# Mutating a minibinder against a PIN domain-containing protein

The target is a PIN domain-containing protein from Ferroplasmaceae.

Target sequence: MLRIVIDTNVILAMLYSHKSINISPSRKIYDLLVSDQLDAYWCDIFSGETIRIASTDPKLSKVKPPYFNSRFEEILNHMNDVKMDDINKVKLSLNWDPRDRYKINENDIYLAILAAITKSKYIITNDKKFIDAFNNTFENSTALACNPHKFISIENFL

Starting binder sequence: DERMRKKIKIYLGAINYLSGKKLYEDAYNAAETLYEIVKNSGGNYQKVLDKIRSILKDLKKKIKEQRREERRR

Folding the sequences together gives this model.
Amino acid sequence: MLRIVIDTNVILAMLYSHKSINISPSRKIYDLLVSDQLDAYWCDIFSGETIRIASTDPKLSKVKPPYFNSRFEEILNHMNDVKMDDINKVKLSLNWDPRDRYKINENDIYLAILAAITKSKYIITNDKKFIDAFNNTFENSTALACNPHKFISIENFL
Amino acid sequence: DERMRKKIKIYLGAINYLSGKKLYEDAYNAAETLYEIVKNSGGNYQKVLDKIRSILKDLKKKIKEQRREERRR
Repeated sequence: MLRIVIDTNVILAMLYSHKSINISPSRKIYDLLVSDQLDAYWCDIFSGETIRIASTDPKLSKVKPPYFNSRFEEILNHMNDVKMDDINKVKLSLNWDPRDRYKINENDIYLAILAAITKSKYIITNDKKFIDAFNNTFENSTALACNPHKFISIENFL
Repeated sequence: DERMRKKIKIYLGAINYLSGKKLYEDAYNAAETLYEIVKNSGGNYQKVLDKIRSILKDLKKKIKEQRREERRR
């Protein structure tokens, strides 16, 4: 089973998608998740950031969950949690500012740690700075960081 | 219901994360959302609802304290 880590910006794209005839790369990933074709991983940082962003967007203000979050609930039902204790232990073992060595923002280092812990093959994100920093500097994982389009193309999920 | 237990776990973890970052208003909004999810489920989750009420009370106190500290600075 293909193991992946998914960034919050990809999940938000899945949640906002109302498409339509042309299926986006993010929608294809959603379809793969809910059909159990991917082993995806999350932690409390991931869910907390996703919930925070969705609730603070003016277009999404305080709309209540049954109508708003059916896709979010479905996505997480098909994902595997990683305990924050395990993430924090690895984070502490990094002994120095991740920005200085890995050039990865502090808020995003958990994605790299998740990929290392779970031995994920991909980190799927729309953040170009993270993609460049992770692929060039993070030695504790063999994962490839890439955007949804590249992921779908490499794995040939057309 | 296993799906409901998973929703509760997800939101409680998110609330704990947001509280740890001192994002108390965001944590409060997430706790209100969870309360509505559980209340509207039709199941017997009274212990969970009581826990969420306690969380909301604590967060409201922390929001008030944070606002007082901001006014003094």

All structures and binding changes here are computational predictions, not experimental observations.

## Helices 1 and 2 and the target's D44–I51 stretch

K21F/E36M versus the starting design: predicted far worse. Binder K21 only grazes target E49 and N107, and binder E36 has no lasting partner. The mutant cannot be placed reliably on the target, and those sparse contacts don't explain why.

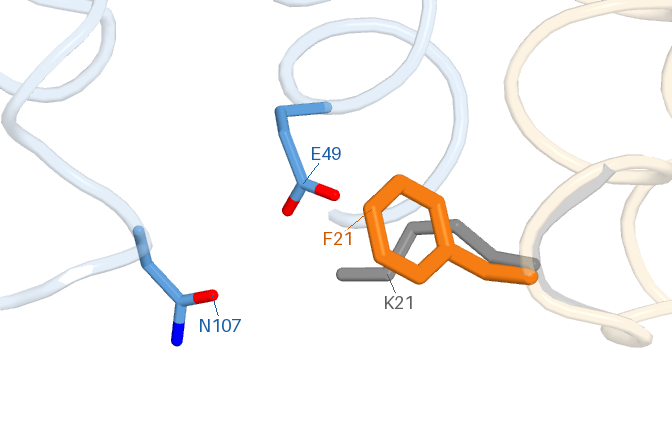
K21F laid onto the earlier pose near target E49 and N107, with the old side chain gray, the new one orange and target residues blue. Each close-up shows one of several predicted models, with close polar atoms joined by dashes; the discussion ignores those that don't recur across predictions.

Y17T/N29T ranks far below the starting design in predicted binding. Y17, on binder helix 1, lies against target D44, I45, G48 and E49 and hydrogen-bonds to E49, while binder N29 makes no steady contact. The mutant has no dependable pose. Threonine is probably too short to replace the ring, though N29T may share the blame.

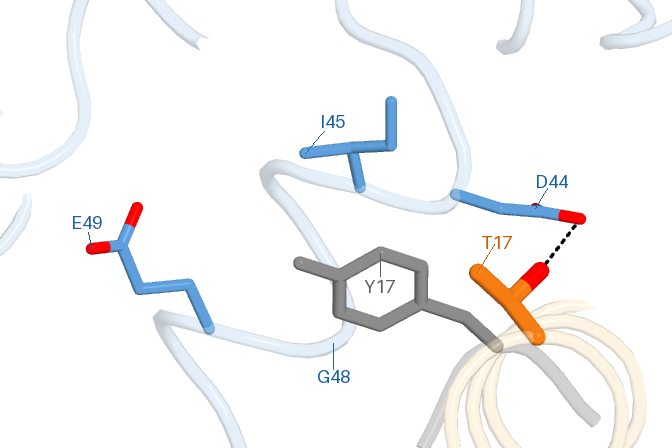
Y17T with target D44, I45, G48 and E49.

The A14V mutant is expected to bind far more weakly than the starting design. Binder A14 lightly touches target D44, S47, G48 and I51, and with valine the model finds no convincing complex. I suspect the helices sit too close here for a branched side chain.

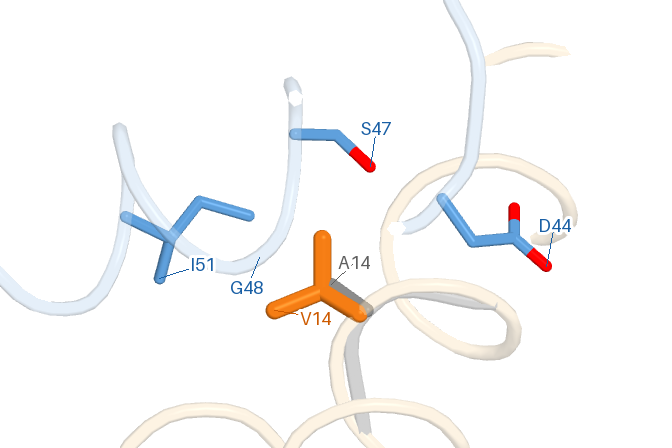
A14V laid onto the earlier pose, with target D44, S47, G48 and I51.

The calculations say N29G strongly disfavors the complex relative to the starting design. N29, on binder helix 2, has no steady contact to lose, yet the pose becomes uncertain. Glycine can loosen a helix, but the contacts offer no explanation.

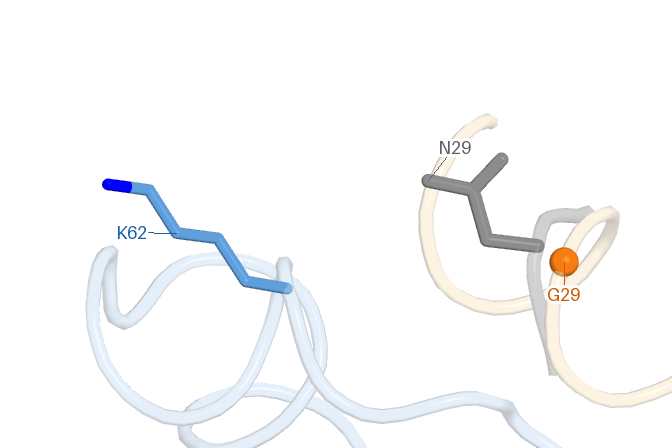
N29G with target K62.

## The binder loop and nearby helix positions

L23Y against the starting design: predicted better. L23, in the binder loop between helices 1 and 2, just brushes target R52, whereas tyrosine rests against it. An aromatic face suits arginine's flat, charged end, which plausibly outweighs the loss of binder K6's hydrogen bond to the backbone of target L76. This becomes the best design so far.

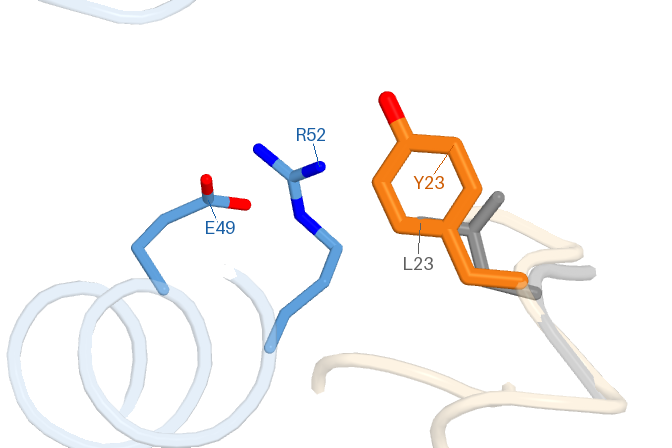
L23Y with target E49 and R52.

Predicted binding puts K21N/Y23P far below the best design so far. Proline gives up the tyrosine's contact with target R52, and asparagine loses the lysine's faint touch on target N107. The missing ring seems the likelier cause, although proline may also reshape the loop and neither mutation is tested alone.

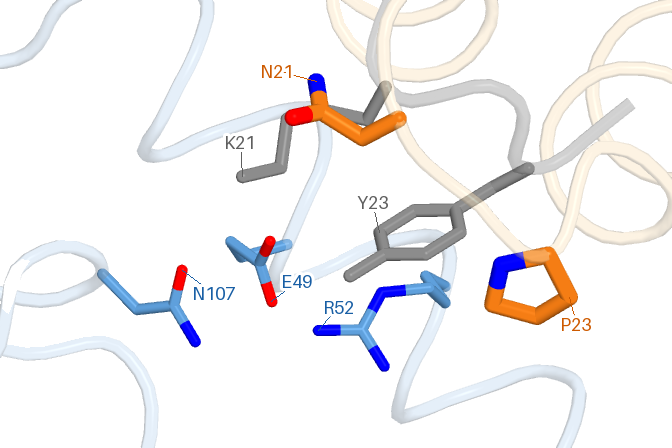
K21N/Y23P with target E49, R52 and N107.

A binder carrying Y17W/A30L is predicted to hold the target far less well than the best design so far. Tryptophan covers the same target residues as tyrosine but loses the hydrogen bond to E49. Leucine at binder position 30 presses on target I51, which alanine only skimmed. Binder D26 gains a salt bridge to target R52, while binder Y11 loses its hydrogen bond to target N69. The missing tyrosine hydroxyl or the added bulk could be responsible.

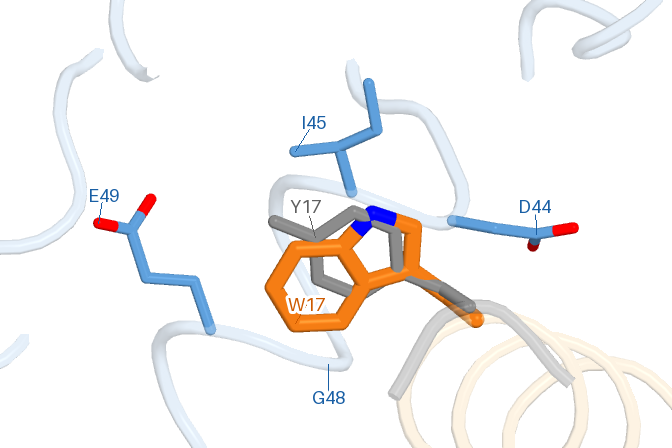
Y17W with target D44, I45, G48 and E49.

## Helix 1 at target W42 and L76

In the model, I10S makes complex formation much less favorable than for the best design so far. Binder I10 nestles against target W42 and L76, and with serine no reliable pose emerges. This version of the binder appears to depend on that hydrophobic contact.

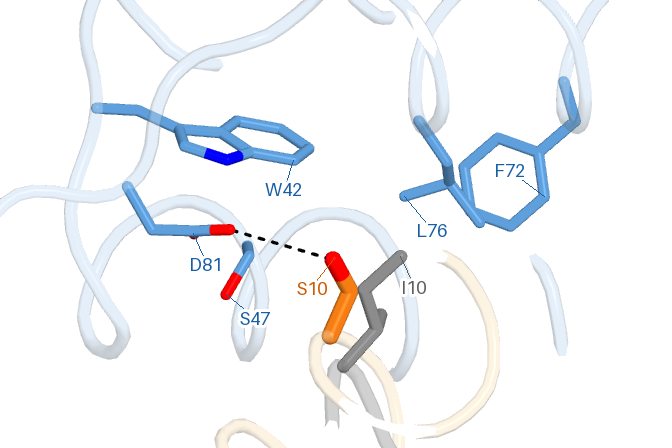
I10S with target W42, S47, F72, L76 and D81.

R3E/I10V/L18F compared with the best design so far: predicted far worse. Binder R3 has no steady contact, I10 meets target W42 and L76, and L18 lies on target G48 and R52. The mutant's placement is unresolved. Valine shrinks one hydrophobic contact, phenylalanine may crowd another, and glutamate brings negative charge toward an acidic surface, so there is no single culprit.

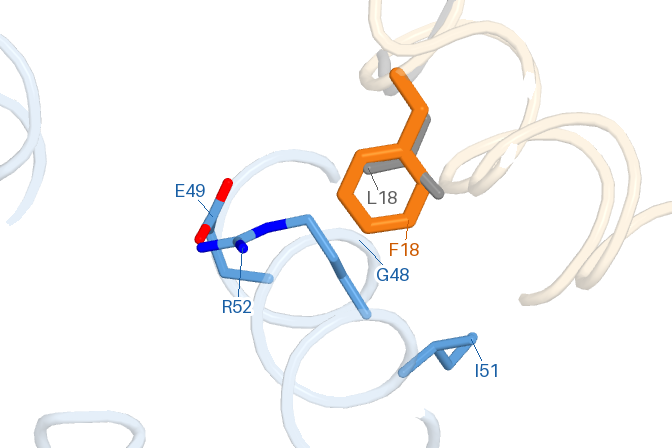
L18F laid onto the earlier pose, with target G48, E49, I51 and R52.

## The rim by target N107 and R52

K21R comes out about level with the best design so far in predicted binding and is not kept. The binder's lysine grazes target N107, and arginine grazes both N107 and E49. Swapping one long, positive side chain for another seems to matter little at this edge.

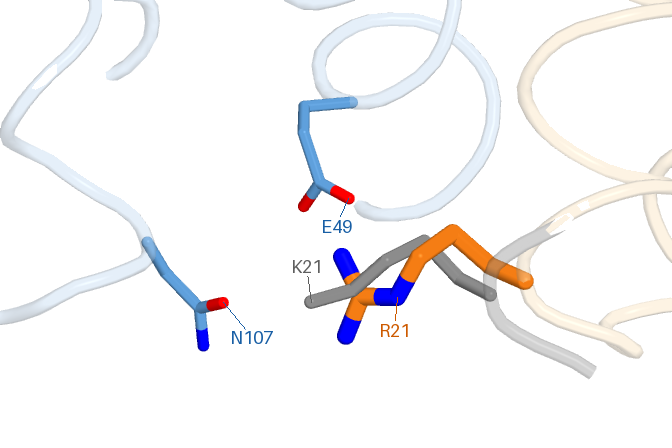
K21R with target E49 and N107.

The Y23L/A30G mutant is expected to bind far worse than the best design so far. It removes the binder's ring from target R52 and the methyl group that skims target I51, leaving no trustworthy pose. Since Y23L simply restores the starting residue, A30G probably adds a cost of its own in this background.

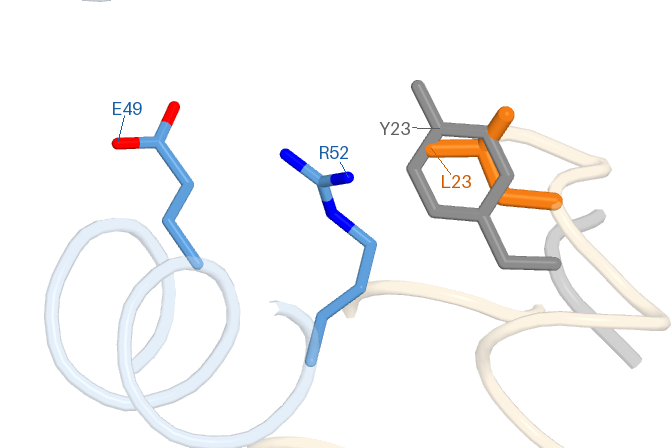
Y23L with target E49 and R52.

## Around target E73

The calculations favor K7I/I37R over the best design so far. Binder K7 lies against target E73 and forms a salt bridge with it. Isoleucine keeps the nonpolar contact, while arginine at position 37 on helix 2, where isoleucine had no steady partner, takes over the salt bridge. Binder I10 also gains contact with target F72, and binder Y11 loses its hydrogen bond to target N69. The two mutations seem to divide the lysine's job between them, and both carry forward.

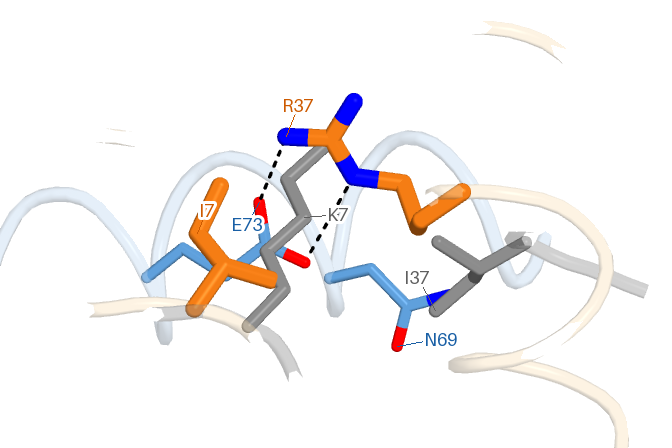
K7I/I37R with target N69 and E73.

## Helix 2 by target S55 and helix 1 by target D81

D26P/E32S/K47E versus the best design so far: predicted about the same. Binder D26 leans on target R52 and hydrogen-bonds to target S55, and proline keeps only the R52 contact. Proline often fits near the start of a helix, which may be why it is tolerated. Binder positions 32 and 47 have no steady contact before or after. None of these mutations is kept.

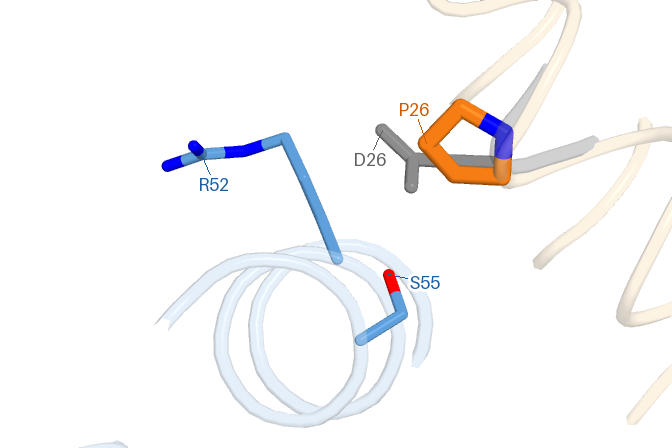
D26P with target R52 and S55.

I10S/D26P ranks above the best design so far in predicted binding. Serine gives up the isoleucine's contacts with target W42 and F72, but stays against L76 and hydrogen-bonds to D81. Proline again keeps target R52 and drops the bond to S55. Elsewhere, binder R3 gains a salt bridge to target E73 and contact with N77, binder Y11 trades target E73 for L76, and binder K9 loses its salt bridge to target D81.

Both mutations carry forward, even though I10S alone fared so badly earlier. Perhaps K7I/I37R or the proline supports a seating in which serine can reach D81, but these mutants don't separate the possibilities.

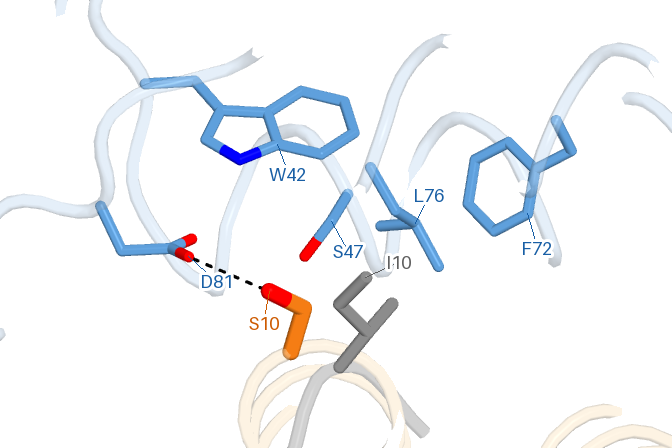
I10S with target W42, S47, F72, L76 and D81.

The binder with N29V/A30G/R73Q is predicted to bind more tightly than the best design so far. Valine reaches target S55, where asparagine made no steady contact. Glycine weakens the contact with target I51, and binder P26 gains one with target T56. The binder's own position 73 has no steady contact either way. Helix 2 may be settling closer to S55 and T56, which could offset the earlier apparent cost of A30G. No single mutation can claim the gain, and all three are kept.

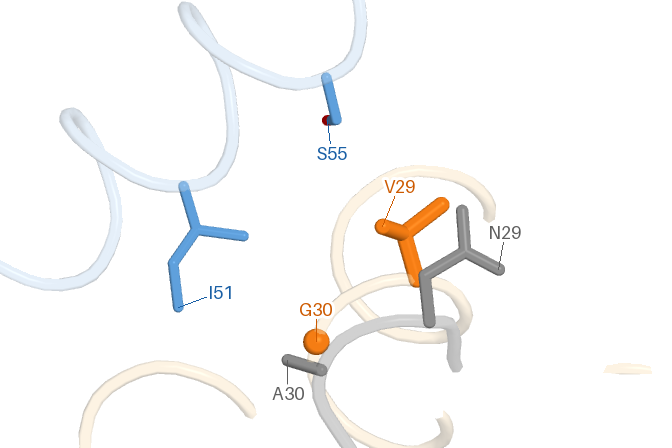
N29V/A30G with target I51 and S55.

## The two ends of helix 1 and binder R37

By calculation, K6I/I7Q strongly disfavors the complex relative to the best design so far. Binder K6 lies along target N77 and hydrogen-bonds to the backbone of N77 and M79, while binder I7 rests on target E73. Neither replacement holds a steady contact. The pose shifts, with binder S10 losing target L76 and D81, and binder Y11 losing target F72. Isoleucine cannot donate the lysine's side-chain hydrogen bonds, so this end may have lost an anchor, though I7Q could contribute too.

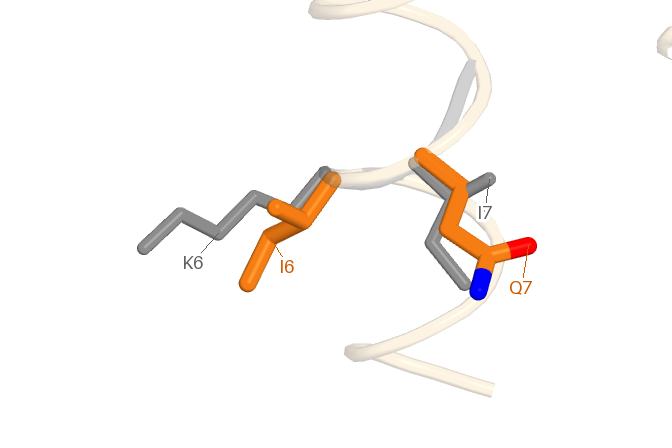
K6I/I7Q, with the old binder laid onto the new pose and no target residue close enough to draw.

Y17V/R37F against the best design so far: predicted far worse. Valine still touches target D44 and I45, but loses G48 and E49, including the hydrogen bond. Phenylalanine stays against target E73 but cannot form the arginine's salt bridge. Binder K21 gains a hydrogen bond to target N107, while binder P26 loses target T56. Each mutation removes a polar interaction, so either could account for the drop.

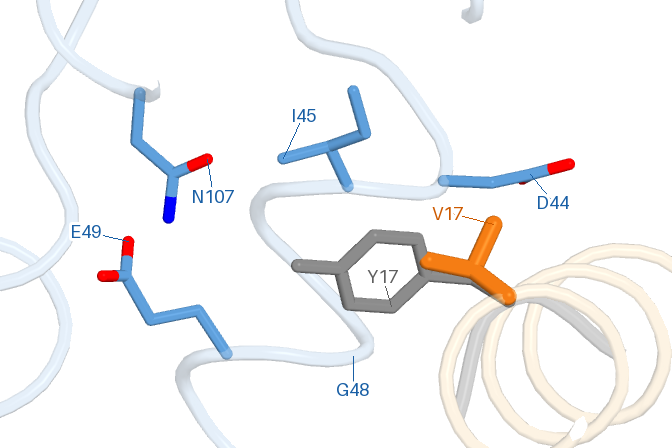
Y17V with target D44, I45, G48, E49 and N107.

## The whole interface

The best design overall carries K7I/I10S/L23Y/D26P/N29V/A30G/I37R/R73Q. It is predicted to bind far better than the start, with a confidently modelled interface.

Final binder sequence: DERMRKIIKSYLGAINYLSGKKYYEPAYVGAETLYERVKNSGGNYQKVLDKIRSILKDLKKKIKEQRREERRQ

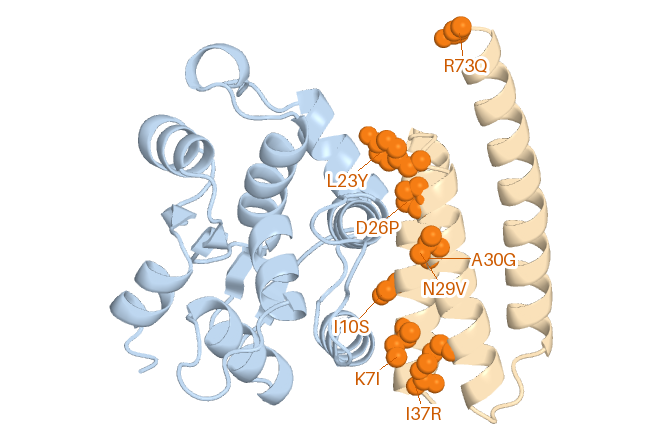
The final complex, with the target pale blue, the binder pale orange and side chains that differ from the start as orange spheres.

Along target D44–R52, the predictions favor a close-fitting helix 1: small A14 against target S47, hydrophobic L18 over G48, I51 and R52, and Y17 offering both a ring and a hydrogen bond to E49. Binder Y11 spans target I51, F72 and L76. Around target R52, S55 and T56, they favor an aromatic residue at binder position 23 and compact, nonpolar P26 and V29.

At target E73–D81, the preference is for positive charges and hydrogen-bond donors. Binder R3 pairs with E73 and E74, R37 pairs with E73, and K6 binds the backbone of N77 and M79, while I7 adds nonpolar contact with E73.

The predictions argue against valine at binder position 14 and glycine at 29. Replacing Y17, Y23, K6 or R37 also looks risky, although those replacements always came with other mutations. Binder S10 and G30 depend on context, so copy them only along with the residues that accompany them in the final design.